# Mutations in a minibinder designed against ribonuclease VapC

Target, ribonuclease VapC from Alphaproteobacteria: MTAVLDASAALAVIFGEPGEARVRRAMNAGAAMSTVNLAEVVARLARIGRSRDEIARVRESLMAGLAFIDVDESVAVEAGLAIVVTRDHGLSLGDRICLMLAKARGVPVLTADGGMAAVADGLGVTVELIR

Starting binder, 76 residues: MSDKEFKKNTKKAKKYFRKLAKELKEEGEGEVLGDDPEIAENLFLIFFDQQVKKGNSDVPAVFKEFIEMYKELMKR

The predicted pose of the binder on its target:
């Protein structure tokens, strides 16, 4: 594992947004994403009206290049505690889980969300903006 | 793999995907690509990158394998 993606990074690949090539390189090198962030990706696709079949194709294609990591108790506790640092930066539980998974594994987060970069130092996590 | 080689492979994959997807549509099988062929193209790049890592850069063969995966998911 060389990096953890949040939902915005995965969506950049799916939709061909700026920064997608950087994310694909990370996937090729061994990137991962938490199943909570996968839920966020699926929710975004569902909200814009993609069918269950299309979402399955997205999921299967992501599995070809991306490891999905279940959230264990240790990461969950750390994500809960992280609220002390993140509460004034508008980060969701999914964002905190993404950051704490990356911290636990000693790898950077790739994201399009500047708010995640803003809390990186306070949490001791490296965050790379893809754009 | 170098950044230059990665970009070259991406351009090759996109060019051939668009050609082969057009041929698929002309054969009356375009619906397998879903409502948004650009999403299919973007997902194909993920699949192709992994195949190149394994030593397979034959785009028509990789495309065929990708389309078979898409067809299998339609049968559910």
């Amino acid at each position: 594992m060389t990096a953890v993606l949040d939902a915005s990074a995965a969506l950049a690949v799916i939709f061909g947004e700026p920064g997608e090539a950087r994310v694909r390189r990370a996937m090729n090198a061994g990137a991962a994403m938490s199943t909570v962030n996968l839920a966020e990706v699926v929710a975004r696709l569902a909200r814009i009206g993609r069918s269950r079949d299309e979402i399955a194709r997205v999921r299967e294609s992501l599995m070809a290049g991306l490891a999905f990591i279940d959230v264990d108790e240790s990461v969950a506790v750390e994500a809960g505690l992280a609220i002390v640092v993140t509460r004034d930066h508008g980060l969701s539980l999914g964002d905190r889980i993404c950051l704490m998974l990356a911290k636990a594994r000693g790898v950077p987060v790739l994201t399009a969300d500047g708010g995640m970069a803003a809390v990186a130092d306070g949490l001791g996590v490296t965050v790379e903006l893809i754009r | 793999m170098s950044d230059k080689e990665f970009k070259k492979n991406t351009k090759k994959a996109k060019k051939y995907f668009r050609k082969l997807a057009k041929e698929l549509k002309e054969e009356g099988e375009g619906e397998v690509l879903g409502d948004d062929p650009e999403i299919a193209e973007n997902l194909f790049l993920i699949f192709f990158d992994q195949q190149v890592k394994k030593g397979n850069s034959d785009v028509p063969a990789v495309f065929k394998e990708f389309i078979e995966m898409y067809k299998e998911l339609m049968k559910r």

The target site combined a hydrophobic patch (Val13, Ile14, Phe15, Met27 and Val58) with a charged rim (Arg24, Arg25, Arg50, Glu54, Arg57 and Glu60). Binder helix 3 lay across the patch, flanked by helices 1 and 4. All structures and outcomes here came from computational prediction, with no assay behind them. Each candidate was made from, and compared with, the best design so far, called the working design.

## The loop at position 35 and helices 3 and 4

Candidate 1 carried Leu20Gly/Asp35Glu. Leu20 had no steady target contact, while Asp35 lay against the like-charged target Glu54. The result was a predicted gain and became the working design. Glu35 stayed near Glu54 but also hydrogen-bonded to target Ser51. Its longer reach may have helped, although neither mutation was tested alone.

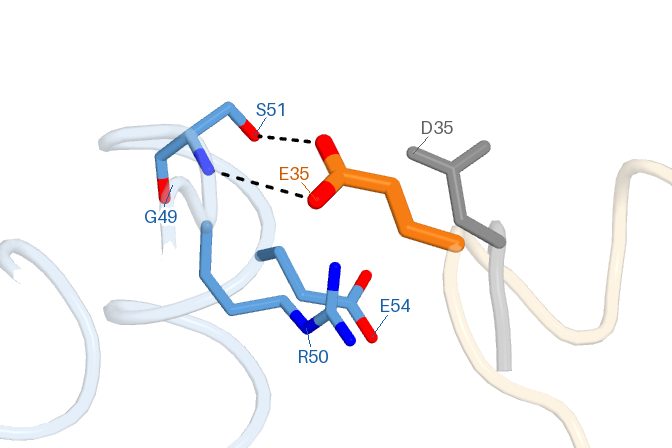
Asp35Glu near target Arg50, Ser51 and Glu54, with the old side chain gray, the new one orange and target residues blue. Throughout, dashed lines are the polar contacts of just the one model drawn; only those that persist from model to model count as bonds in the text.

Candidate 2 carried Leu43Phe/Met69Pro/Leu73Met. Leu43 had packed against target Val58 and Ser61, Met69 had grazed Ser61, and Leu73 had rested on Arg57 and Glu60. The calculation strongly disfavored it. Phe43 added contact with target Ile14, but positions 69 and 73 scarcely engaged the target. Proline, lacking a backbone NH, may also have disrupted helix 4.

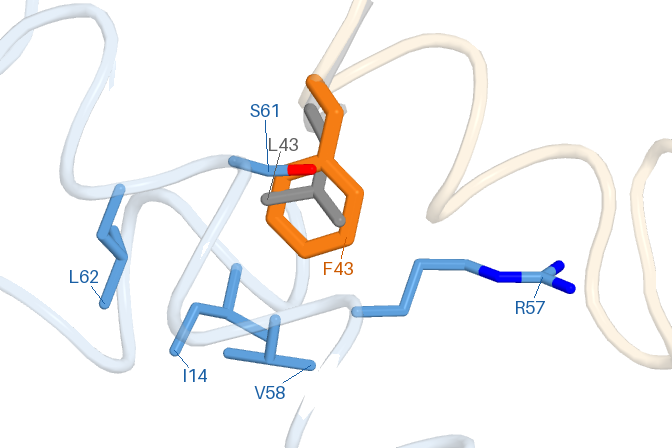
Leu43Phe among target Ile14, Val58, Ser61 and Leu62.

Candidate 3, Asn42Leu/Ile46Glu/Gln50Asn, altered helix 3. Asn42 had hydrogen-bonded to the backbone of target Ile14, Ile46 had packed on Val13 and Met27, and Gln50 had bonded to Met27 and Asn28. It was a far poorer predicted binder, and could not be placed reliably on the target. Plausibly, glutamate put a charge on a nonpolar surface, while leucine could not supply asparagine's side-chain hydrogen bond.

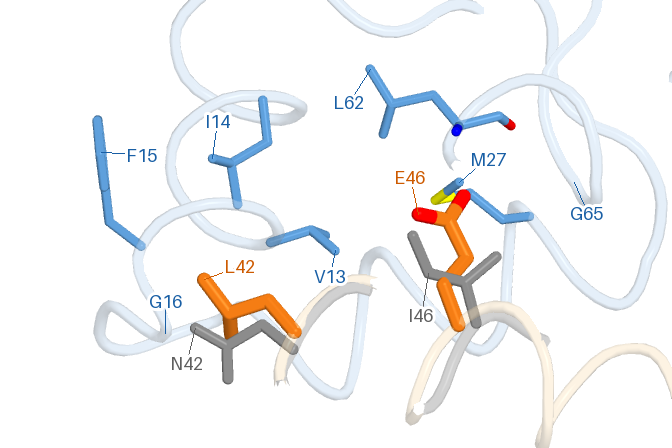
Ile46Glu and Asn42Leu, laid onto the earlier design's pose, near target Val13, Ile14 and Met27.

Candidate 4 carried Gln50Met/Met69Phe/Leu73Ile. Gln50 had bonded to target Met27 and Asn28, Met69 had brushed Ser61, and Leu73 had lain on Arg57 and Glu60. It was favored by the calculation and carried forward. Met50 settled against target Gly65, Phe69 covered Glu60 and Ser61, and Ile73 additionally reached Ala56. Fuller packing by helix 4 was a likely contributor.

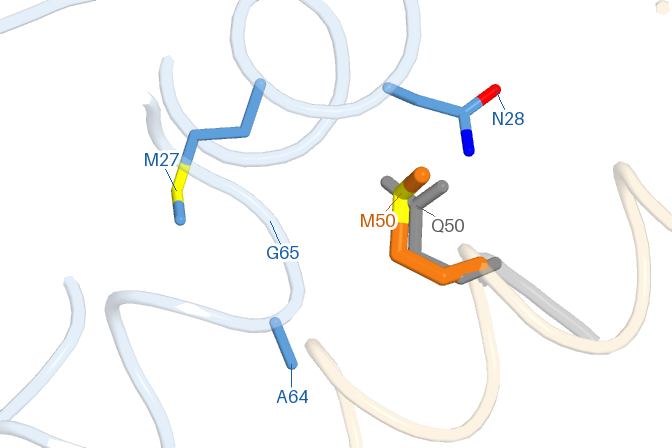
Gln50Met near target Met27, Asn28, Ala64 and Gly65.

## The hydrophobic patch and its borders

Candidate 5 carried Phe6Tyr/Leu43Asp/Ile46Val. These positions had packed, respectively, on target Arg24 and Arg25, Val58 and Ser61, and Val13 and Met27. A large predicted loss followed, with no dependable binding arrangement. Burying aspartate beside target Val58 was probably costly, and the shorter valine may have left a gap.

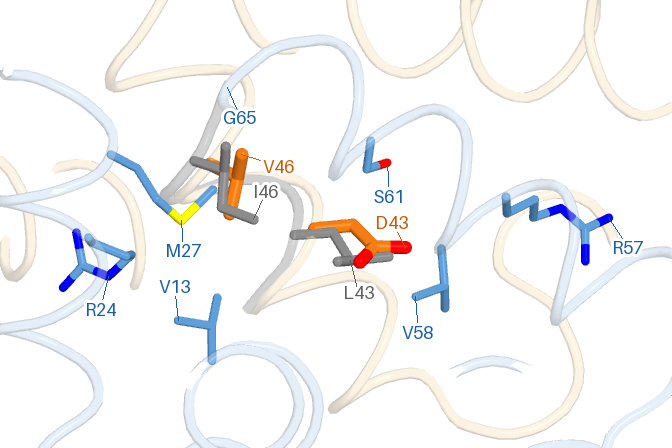
Ile46Val and Leu43Asp near target Val13, Met27, Val58 and Ser61.

Candidate 6 carried Glu35Gln/Asp36Pro/Leu45Ala. Glu35 had bonded to target Ser51, Asp36 had formed a salt bridge with Arg50, and Leu45 had packed along Arg24. This was a much poorer predicted binder. Gln35 bonded to the target only through its backbone, and Pro36 and Ala45 hardly reached their arginines. Losing both charge pairing and packing could explain the decline.

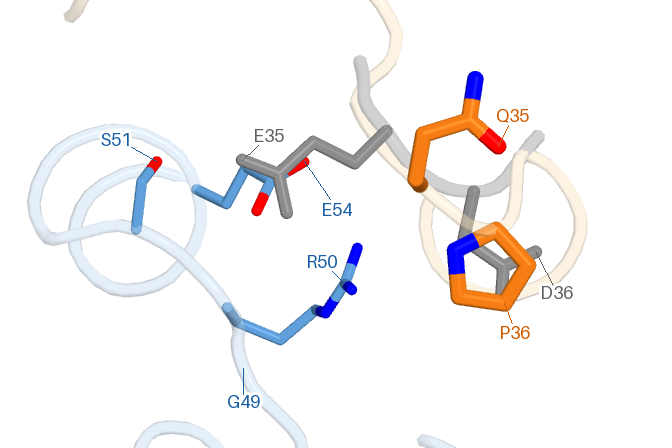
Glu35Gln and Asp36Pro near target Arg50, Ser51 and Glu54.

Candidate 7 carried Met1Ala/Val32Ala/Leu33Asn. The backbone of Met1 had bonded to target Arg25, and the two helix 2 residues had lightly touched Arg57. It was heavily disfavored by the calculation. Ala1 kept its bond, but positions 32 and 33 lost contact and Glu35 left target Ser51. Hydrophobic residues in helix 2 may have supported the adjoining loop.

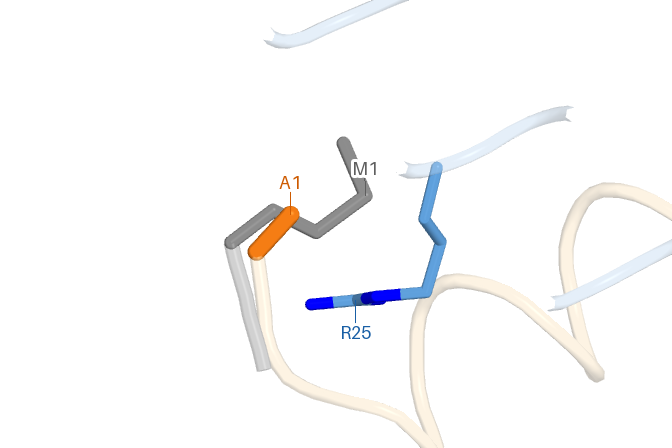
Met1Ala beside target Arg25.

Candidate 8, Arg18Lys/Glu41Asn, changed residues that had no steady contact with the target. Predicted binding was essentially unchanged, and the working design was kept. The replacements likewise stayed clear of the interface.

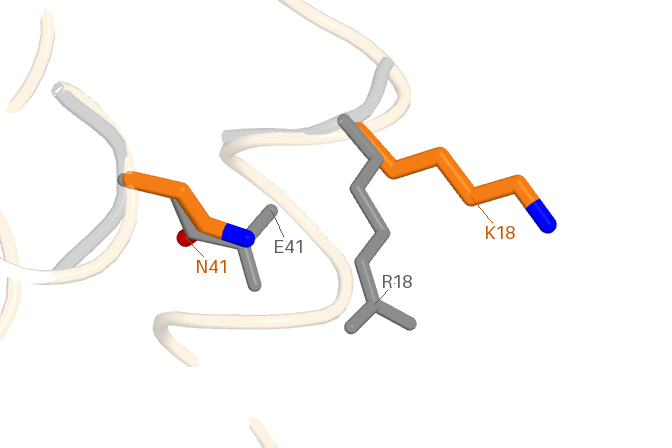
Arg18Lys and Glu41Asn, with no target residue close enough to be drawn.

Candidate 9, Leu43Phe/Leu45Phe, replaced the leucine on target Val58 and Ser61 and the leucine on Arg24. It gave a large predicted loss. Both rings kept those partners, and Phe43 also reached target Leu62, but Asn42 no longer packed on target Ile14. The added bulk may have displaced neighboring contacts.

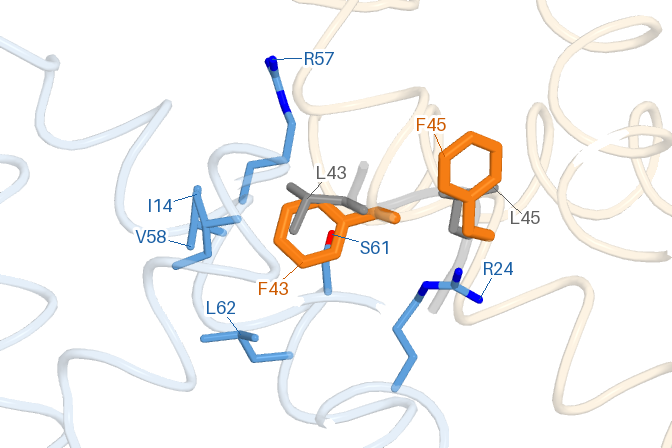
Leu43Phe and Leu45Phe near target Arg24, Val58, Ser61 and Leu62.

Candidate 10 carried Ile39Gln/Leu43Ile. Ile39 had packed against target Ile14 and Phe15, and Leu43 against Val58 and Ser61. The calculation again strongly disfavored the pair. Gln39 gave up target Phe15 for hydrogen bonds to Arg50 and Glu54, while Ile43 lost Val58. The polar bonds apparently did not make up for the lost hydrophobic packing.

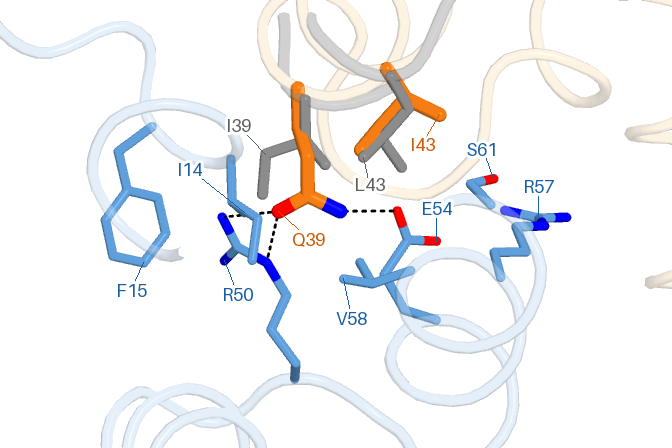
Ile39Gln and Leu43Ile near target Phe15, Arg50, Glu54 and Val58.

## The surfaces around target Arg57 and Gly65

Candidate 11 carried Met50Gln/Tyr70Ile/Met74Lys. Met50 had rested on target Gly65, and the other two on Arg57. The prediction scarcely moved, so the working design stood. Gln50 and Ile70 kept those contacts, whereas Lys74 brought a like charge near target Arg57. A new salt bridge from Glu35 to target Arg50 may have offset that repulsion.

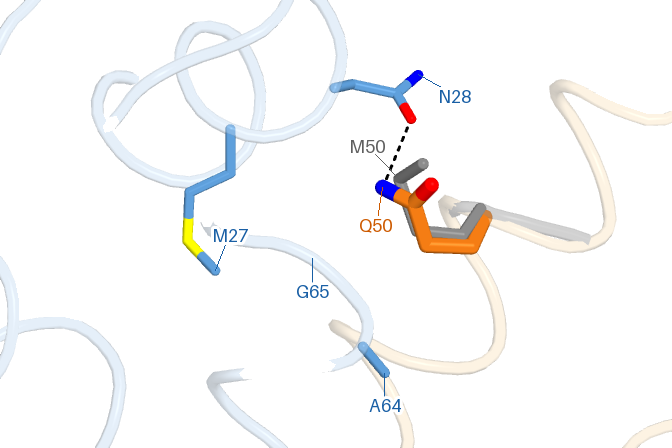
Met50Gln near target Met27, Asn28, Ala64 and Gly65.

Candidate 12 carried Lys7Glu/Val32Ile/Tyr70Leu. Lys7 had no steady target contact, Val32 had skimmed target Arg57, and Tyr70 had packed against it. This better predicted binder became the working design. Glu7 remained off the interface, but target Arg57 now bonded to the Ile32 backbone and packed against both Leu70 and Leu43. A closer fit around this arginine may explain the gain.

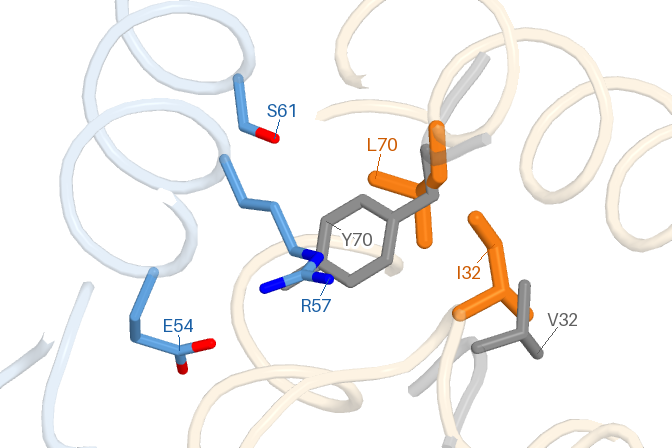
Tyr70Leu and Val32Ile near target Glu54, Arg57 and Ser61.

Candidate 13 carried Met50Phe/Lys53Arg/Arg76Gln. Met50 had lain on target Gly65, Lys53 had bonded to the Asn28 backbone, and Arg76 had paired with Glu60. The outcome was a predicted loss. Arg53 preserved its bond, but Phe50 made only glancing contacts and Gln76 could not form the salt bridge. Either change could have contributed.

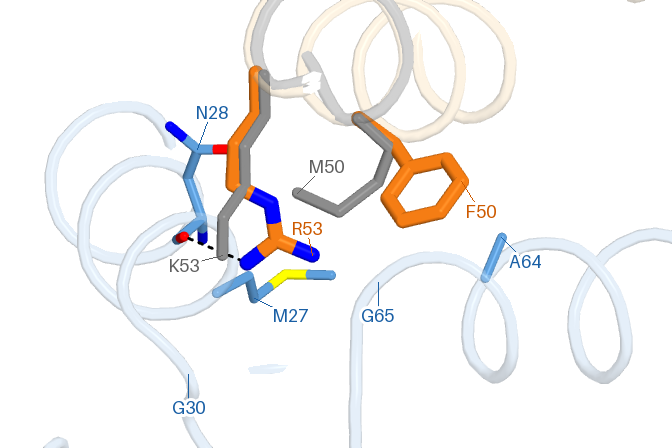
Met50Phe and Lys53Arg near target Asn28, Ala64 and Gly65.

## Polar contacts along the rim

Candidate 14 carried Gly34Lys/Asn42Arg/Asn56Lys. Gly34 had grazed target Glu54 and Arg57, Asn42 had bonded to and packed on Ile14, and Asn56 had no steady contact. It was a far poorer predicted binder. Arg42 bonded to the backbone of target Ile14 and Phe15 but shifted its packing to Phe15 and Gly16, and neither lysine engaged the target. Added positive charge may have suited this arginine-rich site poorly.

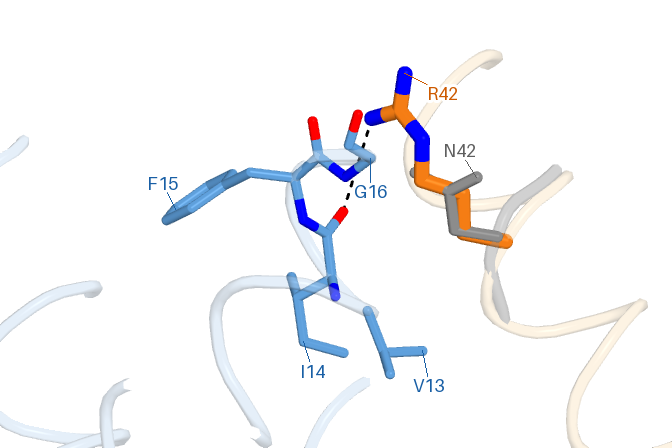
Asn42Arg near target Ile14, Phe15 and Gly16.

Candidate 15 carried Glu35Asp/Pro37Ile/Met50Gln. Glu35 had bonded to target Ser51 and Glu54, Pro37 had no steady contact, and Met50 had packed on Gly65. The calculation was indifferent, and the mutations were not kept. Gln50 still met target Gly65, while Asp35 only brushed Glu54, suggesting that the Ser51 bonds were dispensable in this setting.

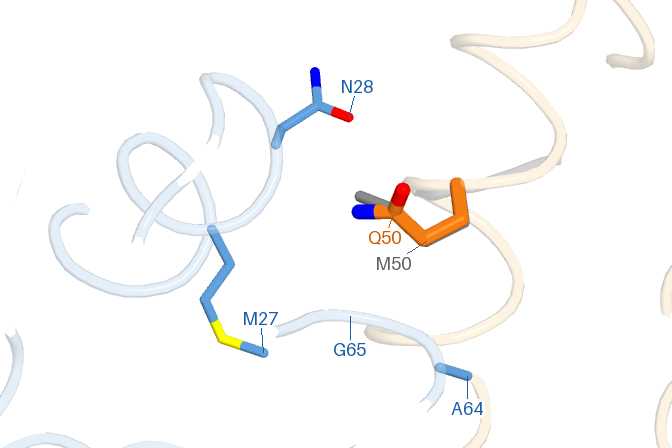
Met50Gln beside target Asn28, Ala64 and Gly65.

Candidate 16 carried Asp3Asn/Gly34Asn/Asp49Glu. Asp3 and Asp49 had formed salt bridges with target Arg25 and Arg24, respectively, and Gly34 had lightly touched Glu54 and Arg57. The predicted loss was large. Glu49 kept its bridge and Asn34 gained hydrogen bonds, but Asn3 lost its bridge and Met74 left target Asp53 and Arg57. The missing charge may have mattered, as may giving up a flexible loop glycine, which candidate 14 also replaced.

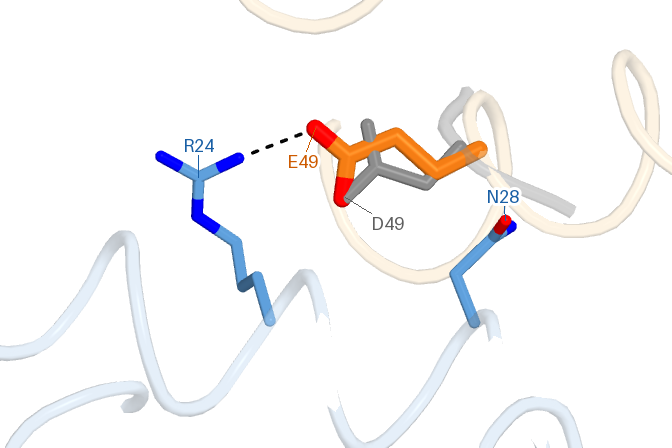
Asp49Glu near target Arg24 and Asn28.

Candidate 17 carried Ile32Val/Asp49Glu/Met50Phe. The Ile32 backbone had bonded to target Arg57, Asp49 had paired with Arg24, and Met50 had covered Gly65. It was disfavored by the calculation. Glu49 held its bridge and Phe50 packed on target Met27, Asn28 and Gly65, but both Val32 and Leu43 loosened from Arg57, a possible cause of the loss.

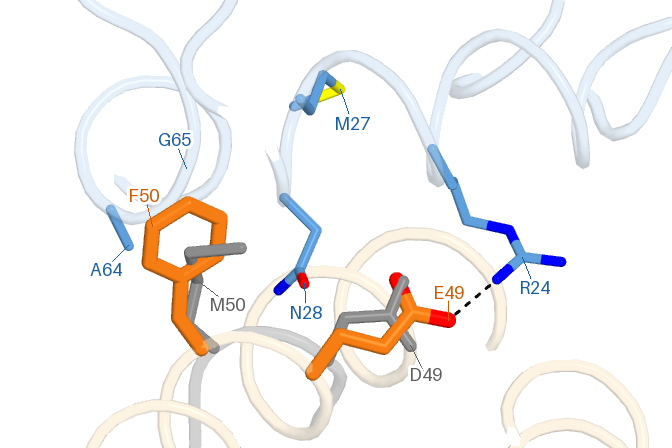
Met50Phe and Asp49Glu near target Arg24, Met27, Asn28 and Gly65.

## The complete interface

The best design overall was candidate 12, a far better predicted binder than the start, with a confidently modelled interface. It combined Lys7Glu/Leu20Gly/Val32Ile/Asp35Glu/Gln50Met/Met69Phe/Tyr70Leu/Leu73Ile.

Final sequence: MSDKEFEKNTKKAKKYFRKGAKELKEEGEGEILGEDPEIAENLFLIFFDMQVKKGNSDVPAVFKEFIEFLKEIMKR

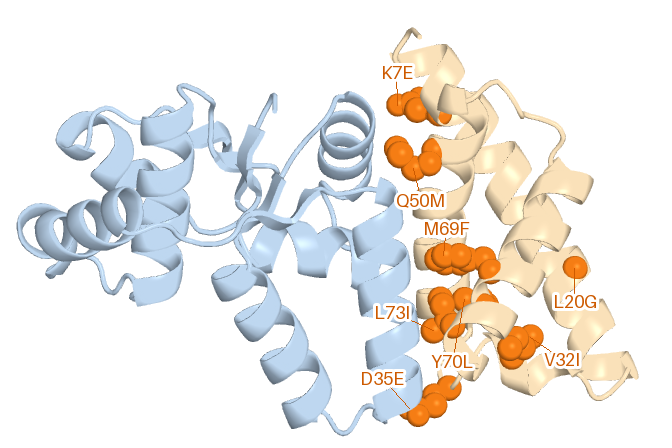
The final complex, with the target pale blue, the binder pale orange and side chains that differ from the start as orange spheres.

Because mutations came in groups, preferences at single positions remain inferences. The predictions favored an aliphatic center on helix 3: Ile39 on target Phe15, Leu43 on Val58 and Ser61, and Ile46 on Val13 and Met27. Beside these, binder Asn42 supplied a compact hydrogen-bond donor to the backbone of target Ile14. Every candidate altering one of these positions showed a large predicted loss, even when Leu43 was replaced by another hydrophobic residue.

At the rim, the predictions favored complementary charges, with binder Asp3, Asp36 and Asp49 facing target Arg25, Arg50 and Arg24, and binder Arg76 facing target Glu60. They also favored hydrophobic side chains at binder positions 32, 69, 70 and 73, around target Arg57 and Glu60, and leucine at position 45 along target Arg24. Position 50 accepted methionine or glutamine, and position 35 either acidic residue. On this computed evidence, a binder should avoid polar or bulky replacements in the aliphatic center, loss of the rim charges, phenylalanine at position 50, glutamate at 49, and replacement of Gly34 or the hydrophobic residues just before it.